The target was MobC, a mobilisation protein from Eubacteriales, or possibly one domain of it. Its site ran along two helical stretches and the loop between them, mixing hydrophobic surface with polar side chains.

Target sequence: MEKRKRLEARLTEQELKLIEEKMKKCGIRNKSAFLRKMAIDGCLIQLDLSDVKEMIRLLRINSNNLNQYARKANECGSVYEKDIRELQNQQKLIWVEMRKILENLSKLQK

The starting design was a two-helix minibinder of 66 residues: SDKEELIEALKEMMKLTEKFMKLTKEIGKKLFNGKSIKKVYKDVEDNNEDLEKAAKRADKVLKKMQ

Predicted structure:
């Protein structure tokens, strides 16, 4: 026969209110049962802040590179087509990866 | 919340990146047709400043989240 063990967590008042609201929506009154169900059956999506930081860095570099190319093109009246294509490819890659990050962040709010 | 602020800053950076993609295409079109890009370059400069501001806001929020 299995005996239950105690698990404790400290919560802010706001965090407790949020948990109680979720319990109300689910129709679960027993906090222990709710916590067991959420912890065992729940899906954790971890936000990796290092990926976000790296993407911001790449965006800054790409933005500065475009500005430098635009300045030179404005001064000289021309720019090599391959330089424009390379910049466009970099922008597309960065945009796709940032979109993935935003989609993951938005899922954490659901 | 800090998470919501981060999302807002990242959405702004996405919007500005989309504008960069349009401006880059416009540079190519105008230069191919022998046209001046003075106005497009000004738009690139302004967008670069806006991106830097949004990136700084995102960095500030990231520091608070750690």
């Amino acid at each position: 026969m299995e005996k239950r063990k105690r698990l404790e967590a400290r919560l802010t008042e706001q965090e407790l209110k949020l948990i109680e609201e979720k319990m109300k929506k689910c129709g679960i009154r027993n906090k222990s049962a709710f916590l067991r169900k959420m912890a065992i059956d729940g899906c954790l999506i971890q936000l990796d802040l290092s990926d976000v930081k790296e993407m911001i860095r790449l965006l800054r570099i790409n933005s500065n590179n475009l500005n430098q190319y635009a300045r030179k093109a404005n001064e000289c009246g021309s720019v090599y087509e391959k330089d424009i294509r390379e910049l466009q490819n970099q922008q597309k890659l960065i945009w796709v990866e940032m979109r993935k990050i935003l989609e993951n962040l938005s899922k954490l709010q659901k | 919340s800090d998470k919501e602020e981060l999302i807002e800053a990242l959405k702004e950076m996405m919007k500005l990146t989309e504008k960069f993609m349009k401006l880059t295409k416009e540079i190519g079109k105008k230069l191919f047709n022998g046209k001046s890009i003075k106005k497009v370059y000004k738009d690139v400069e302004d967008n670069n400043e806006d991106l830097e501001k949004a990136a700084k806001r995102a960095d500030k929020v990231l520091k608070k989240m750690q």

All structures and outcomes here were predicted from models of the complex, and none was measured. Each step altered the template, meaning the best design up to that point.

The first step changed E to Q at position 4 and I to L at position 37. Binder E4 had only grazed target Q109, while I37, in the binder's loop, rested on target A73 and N74. Predicted binding was greatly reduced, and the model found no reliable placement. Losing isoleucine's shape may have mattered, but neither change was tested alone.

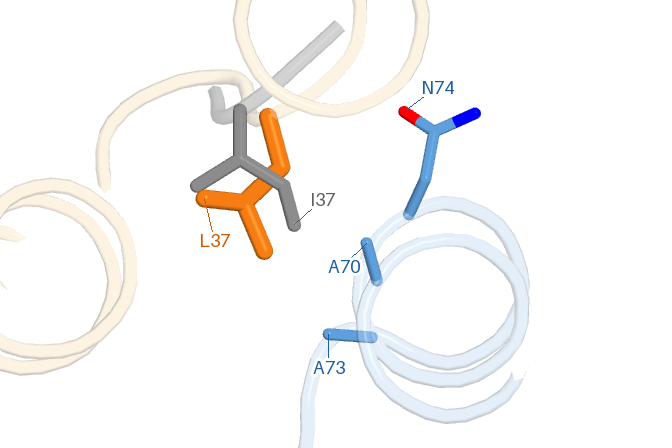
I to L at position 37, with the old side chain gray, the new one orange, and target A70, A73 and N74 blue. Throughout, dashed lines are the polar contacts of just the one model drawn; the description keeps to bonds found in a majority of the models.

Next came M to R at position 13 and N to H at position 48. The methionine had lain against target I56 and L59, and the asparagine had hydrogen-bonded to target S63 and N64. The variant scored far below the template, with no dependable pose. Charge on a hydrophobic patch, or a ring disturbing the hydrogen bonds, could have been responsible.

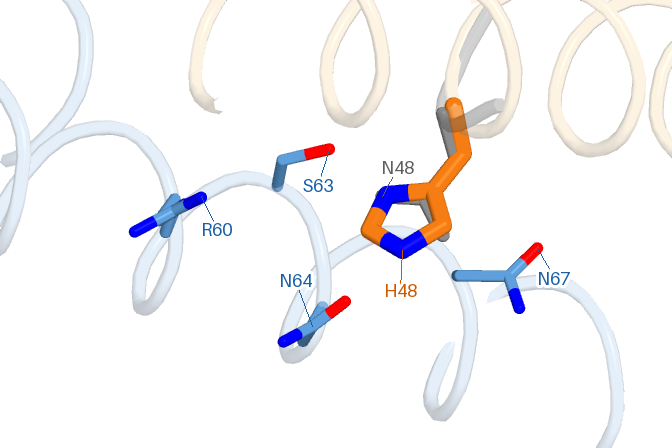
N to H at position 48, overlaid on the template's pose, with target R60, S63, N64 and N67.

The third step changed only M to L at position 13, over target I56 and L59. Predicted binding was essentially unchanged, and the template stayed. Leucine touched target L59 and M98, suggesting that this patch could accept another hydrophobic side chain of similar size.

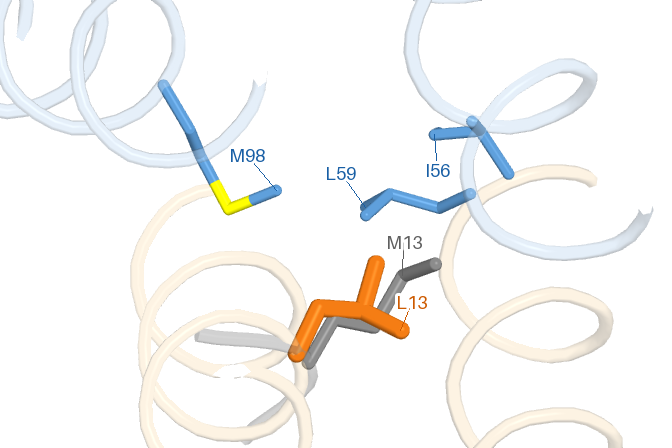
M to L at position 13, with target I56, L59 and M98.

I to H at position 7 was paired with E to Y at position 52. The isoleucine had contacted target L105 and Q109, and the glutamate had formed a salt bridge with target R60. By the model, this design was far less likely to bind, and its placement was uncertain. Reduced hydrophobic packing and loss of the charge pair were both plausible causes.

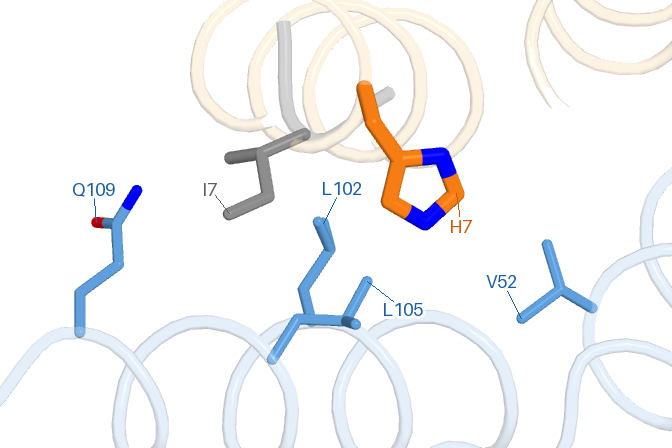
I to H at position 7, overlaid on the template's pose, with target V52, L102, L105 and Q109.

The fifth step combined T to A at position 24 with N to Q at position 48. The threonine had sat against target L66 and Q88 and hydrogen-bonded to Q91, while the asparagine had bonded to target S63 and N64. Predicted binding was much weaker, and no convincing complex emerged. Alanine may have been too short for its site, or glutamine too long.

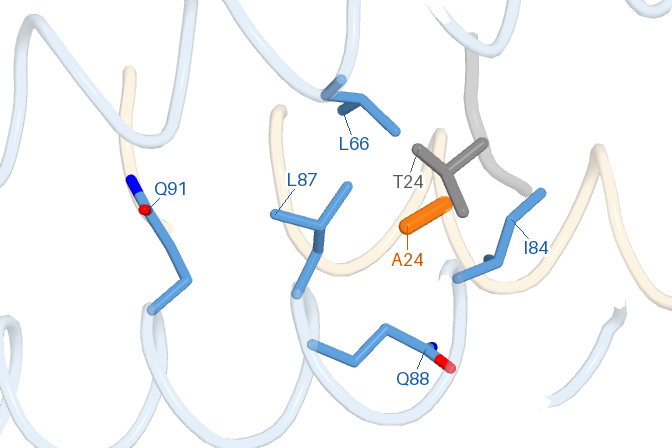
T to A at position 24, with target L66, I84, L87, Q88 and Q91.

T to A at position 24 was then made alone, trimming the side chain that met target L66, Q88 and Q91. It too scored far below the template and could not be placed reliably. This change was therefore enough for a large loss, probably because alanine gave up both packing and a hydrogen bond. The effect of glutamine at binder position 48 remained unknown.

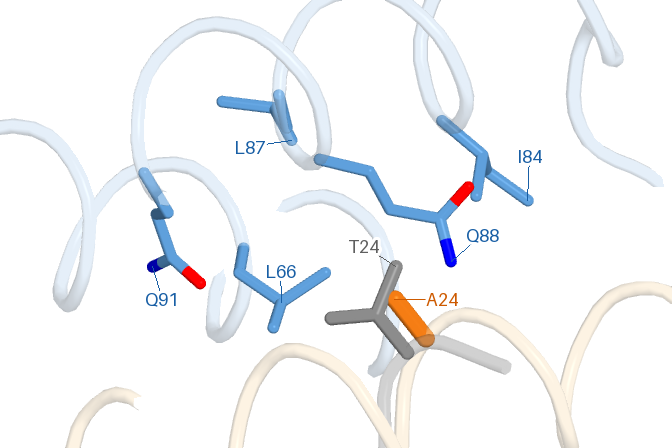
T to A at position 24, among target L66, I84, L87, Q88 and Q91.

Step seven changed F to Y at position 20, where the ring had leaned on target S63 and L66. Predicted binding stayed about level. Tyrosine kept both contacts and hydrogen-bonded to target S63, while binder L10 and N48 lost some packing. Those effects may have cancelled, and the change was not kept.

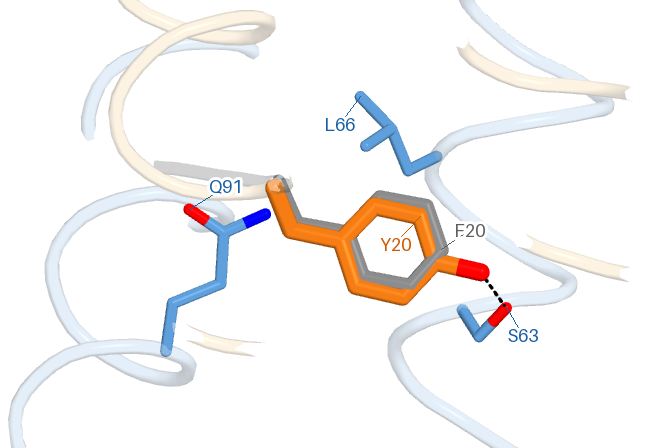
F to Y at position 20, with target S63, L66 and Q91.

I to Y at position 27 came with Y to Q at position 41. Both old residues had touched target A70, and the tyrosine had also covered target R71 and N74. Predicted binding fell sharply, leaving no trustworthy pose. The new ring may have crowded the interface, or removing the old one may have uncovered it.

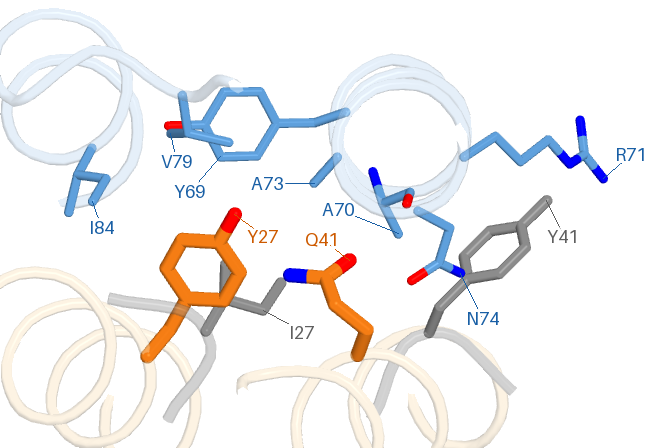
I to Y at position 27 and Y to Q at position 41, with target Y69, A70, R71, A73 and N74.

The ninth step changed K to W at position 3. Near the start of the binder's first helix, the lysine had lain against target L108 and hydrogen-bonded to its backbone. Predicted binding improved, and this became the template. Tryptophan settled on target L105, so nonpolar packing seemed to be worth more here than the lysine's hydrogen bond.

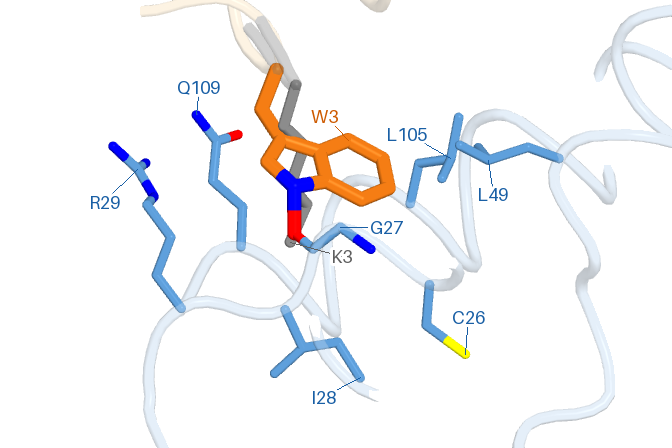
K to W at position 3, with target residues including L49, L105 and Q109.

Then came E to D at position 18 and F to L at position 32. The glutamate had packed against and hydrogen-bonded to target W95, and the phenylalanine had touched target E81. The pair scored below the template. Aspartate scarcely reached W95, leucine made no consistent contact, and binder L31 lost target V79. Shorter reach at either position might have explained it.

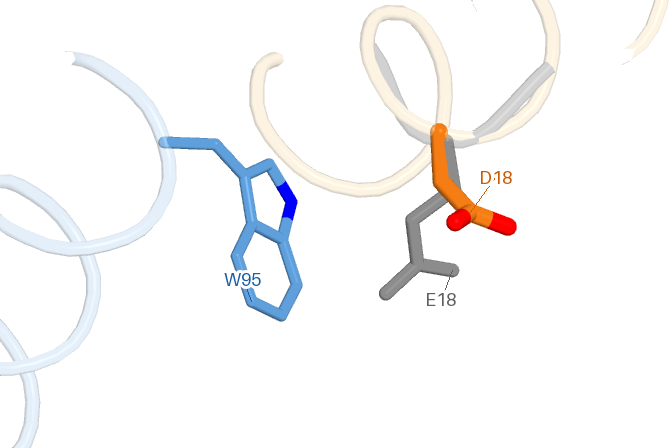
E to D at position 18, with target W95.

Step eleven changed L to Y at position 10 and F to K at position 20. The leucine had sat among target V52, I56, M98 and L102, and the phenylalanine against target S63 and L66. Predicted binding was much stronger, and both changes were carried forward. Tyrosine contacted target V52, M98, I101, L102 and L105 and hydrogen-bonded to the backbone of M98. Lysine kept the phenylalanine's partners and added a hydrogen bond to target S63. Each offered a nonpolar body with a polar tip, which may have suited these sites, though neither could be credited alone.

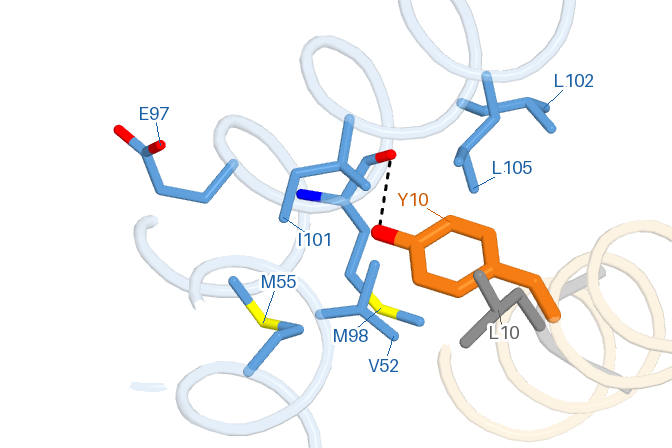
L to Y at position 10, with target V52, M98, I101, L102 and L105.

The next step made E to K at position 18 and K to L at position 20. The glutamate had rested on target W95, and the outgoing lysine on target S63 and L66, bonding to the serine. The model rated binding about equally likely, so the template stood. Both replacements kept the packing, which suggested that the hydrogen bond to S63 was dispensable.

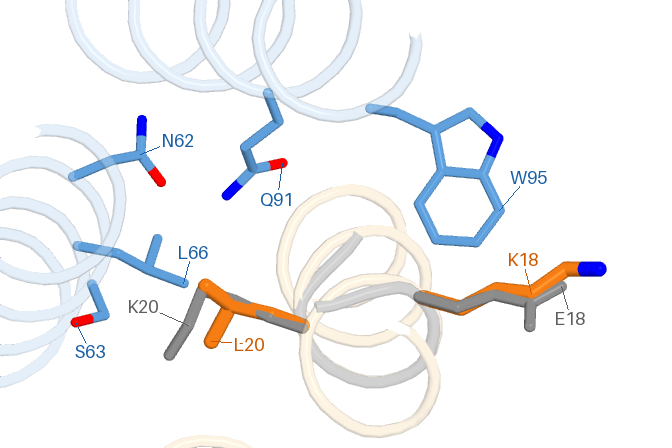
K to L at position 20 and E to K at position 18, with target S63, L66, Q91 and W95.

L to F at position 31 was combined with L to K at position 62. In this template the first leucine touched target Y69 and A73, and the second touched target L49, V52 and K53. The result scored far below the template. Phenylalanine met target A73, G77 and V79, but lysine retained only L49, which binder M65 lost. A positive charge beside hydrophobic residues and target K53 was a plausible cause, although the larger ring could have contributed.

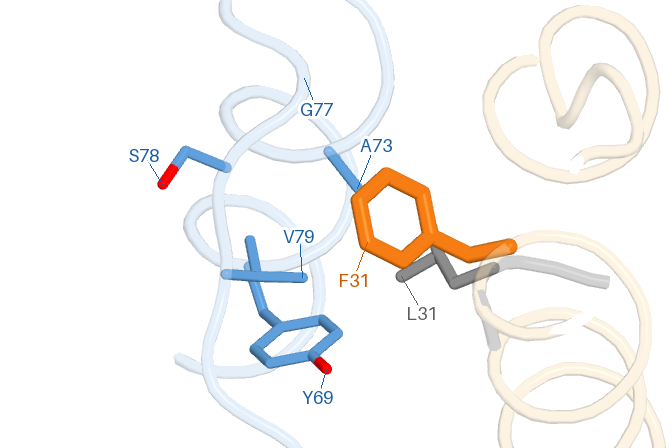
L to F at position 31, with target Y69, A73, G77, S78 and V79.

Step fourteen changed E to M at position 18, against target W95, and K to L at position 38, which only brushed target N74. Predicted binding hardly moved, and neither change was kept. Methionine still lay on W95 and leucine remained at the margin, so neither charge appeared important.

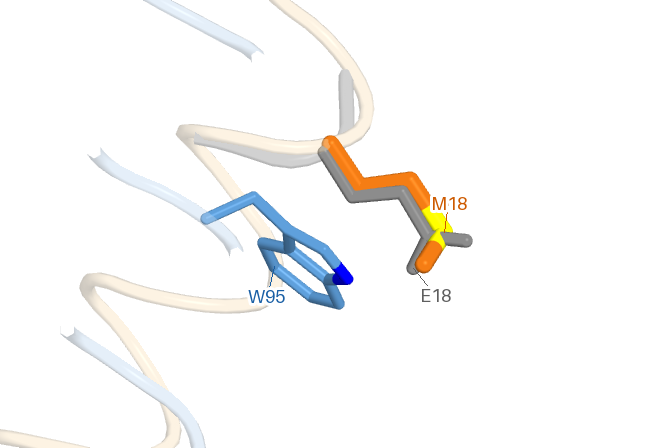
E to M at position 18, with target W95.

Y to I at position 10 followed, replacing the ring that lay between target V52 and the stretch from M98 to L105 and bonded to the M98 backbone. The variant scored about level with the template, which kept its tyrosine. Isoleucine contacted target V52, M55 and L102, while binder E18 gained a hydrogen bond to target W95. Tyrosine's backbone bond was apparently unnecessary in this setting.

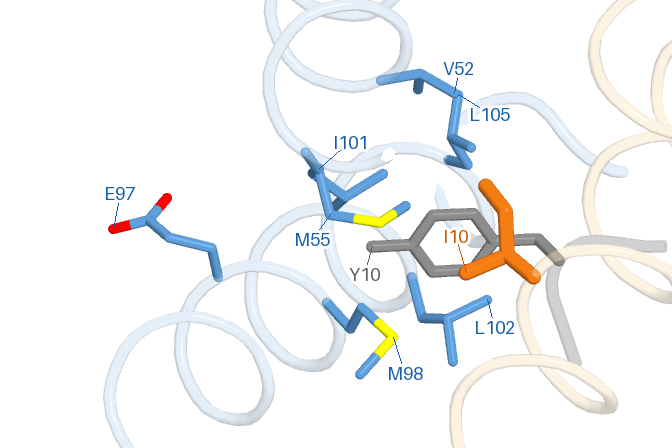
Y to I at position 10, with target V52, M55, M98, I101 and L102.

The sixteenth step changed F to K at position 32, where the ring had touched target E81. Predicted binding was about the same, and the template was retained. Despite the opposite charges, lysine formed no lasting contact with the target, perhaps because an exposed, flexible side chain was equally well accommodated by water.

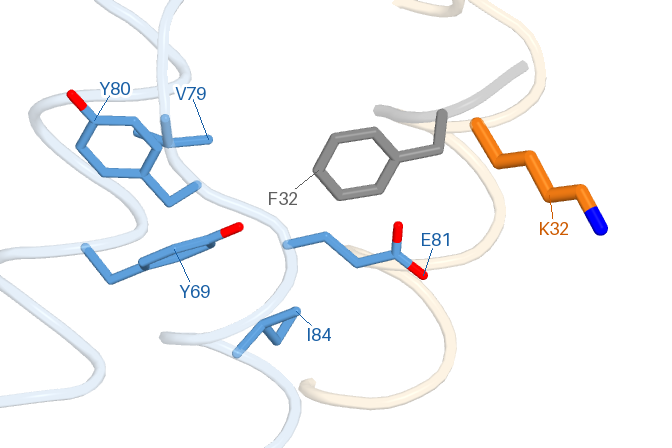
F to K at position 32, with target V79, Y80, E81 and I84.

Next were W to L at position 3 and T to I at position 24. In this template the tryptophan touched target I45, L105 and L108, and the threonine met target L66, I84, Q88 and Q91, hydrogen-bonding to the last. Predicted binding improved, and both changes entered the template. Leucine lay on target L108 and Q109. Isoleucine gave up the hydrogen bond but kept the threonine's neighbours and added target L87. Together with the alanine result, this suggested that filling the space mattered more than the hydroxyl, although the gain could also have come from position 3.

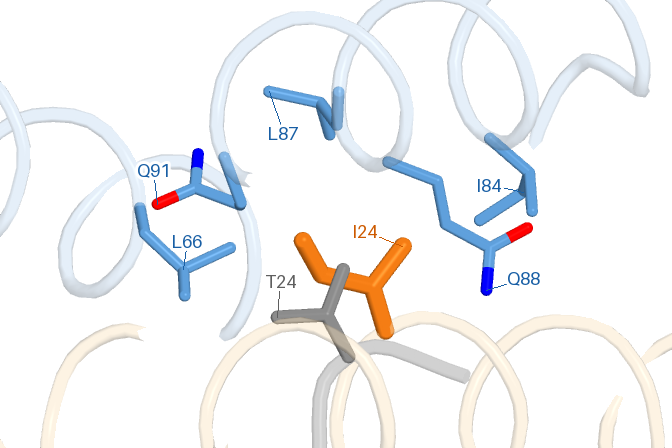
T to I at position 24, with target L66, I84, L87, Q88 and Q91.

Y to I at position 10 was then paired with L to S at position 31. The tyrosine had contacted target V52, M55, M98, I101 and L102, and the leucine had covered the target loop at G77, S78 and V79. Predicted binding was greatly reduced. Isoleucine held only target L102, and serine traded the loop packing for a hydrogen bond to the backbone of target G77. Since isoleucine had been tolerated earlier, serine was the likelier cause, though the template had changed in between.

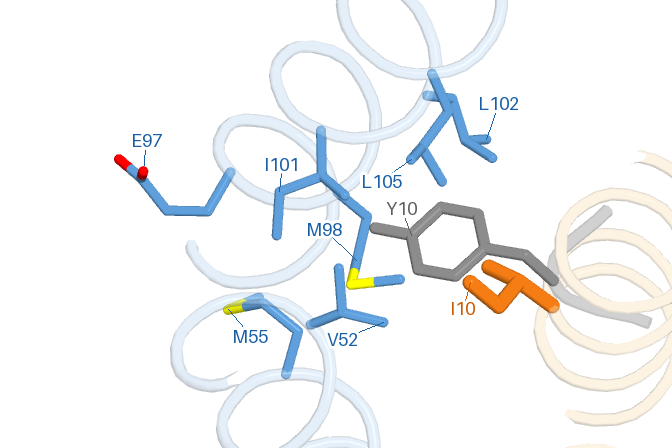
Y to I at position 10, among target V52, M55, M98, I101 and L102.

Step nineteen changed L to V at position 3, against target L108 and Q109, and E to I at position 18, now only skimming target W95. Predicted binding was effectively unchanged, and the template stayed. Valine kept the leucine's contacts and isoleucine packed against W95, suggesting some latitude at both positions.

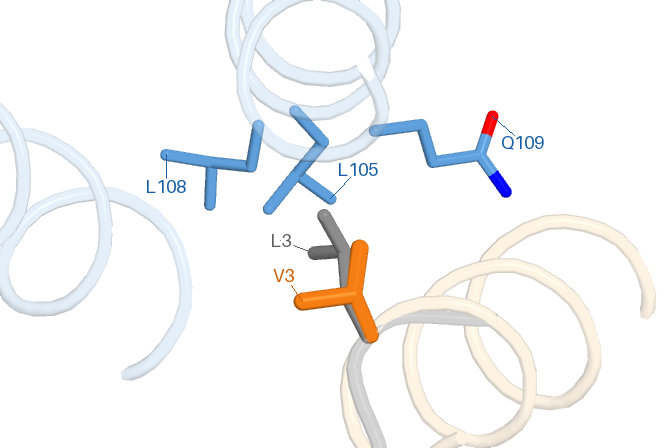
L to V at position 3, with target L105, L108 and Q109.

The best design overall came from step seventeen: SDLEELIEAYKEMMKLTEKKMKLIKEIGKKLFNGKSIKKVYKDVEDNNEDLEKAAKRADKVLKKMQ

It carried K to L at position 3, L to Y at position 10, F to K at position 20 and T to I at position 24. Its predicted binding was far stronger than that of the start, and its interface was modelled with confidence.

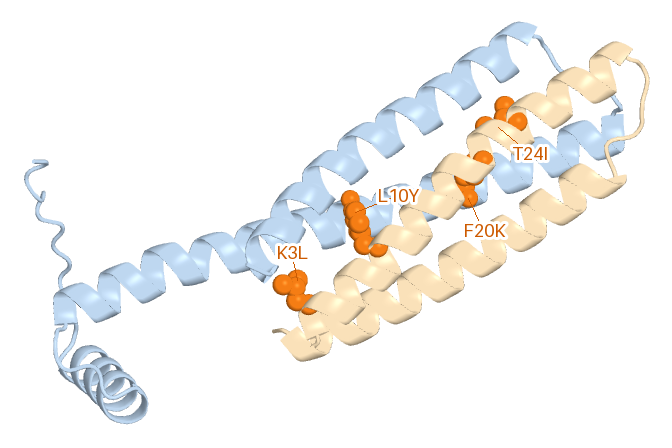
The final complex, with the target pale blue, the binder pale orange, and side chains that differ from the start as orange spheres.

The predictions favored a largely hydrophobic face along the binder's first helix. Binder L3, I7, Y10, M13, M14 and M21 covered the surface running from target V52 to L59 and from Q91 to Q109. Position 3 did well with nonpolar residues, position 10 with tyrosine or, in one setting, isoleucine, and position 13 with methionine or leucine. Position 20 accepted several side chains able to lie across target S63 and L66. Position 24 called for a branched side chain reaching target L66, Q88 and Q91, and leucine at position 31 covered the target loop.

Beyond that helix, the favored design retained binder I37 and Y41 near target N74, binder N48 bonding to target S63 and N64, binder E52 and D59 paired with target R60, and binder L62 against target L49. Binder position 18 tolerated varied residues, though aspartate belonged to a losing pair. The clearest thing to avoid was alanine at position 24. With less certainty, because the changes came in pairs, the predictions also disfavored polar or charged residues at positions 7, 13, 31 and 62, and the replacements tried at 27, 37, 41, 48 and 52. In general they favored preserving packing over adding a hydrogen bond.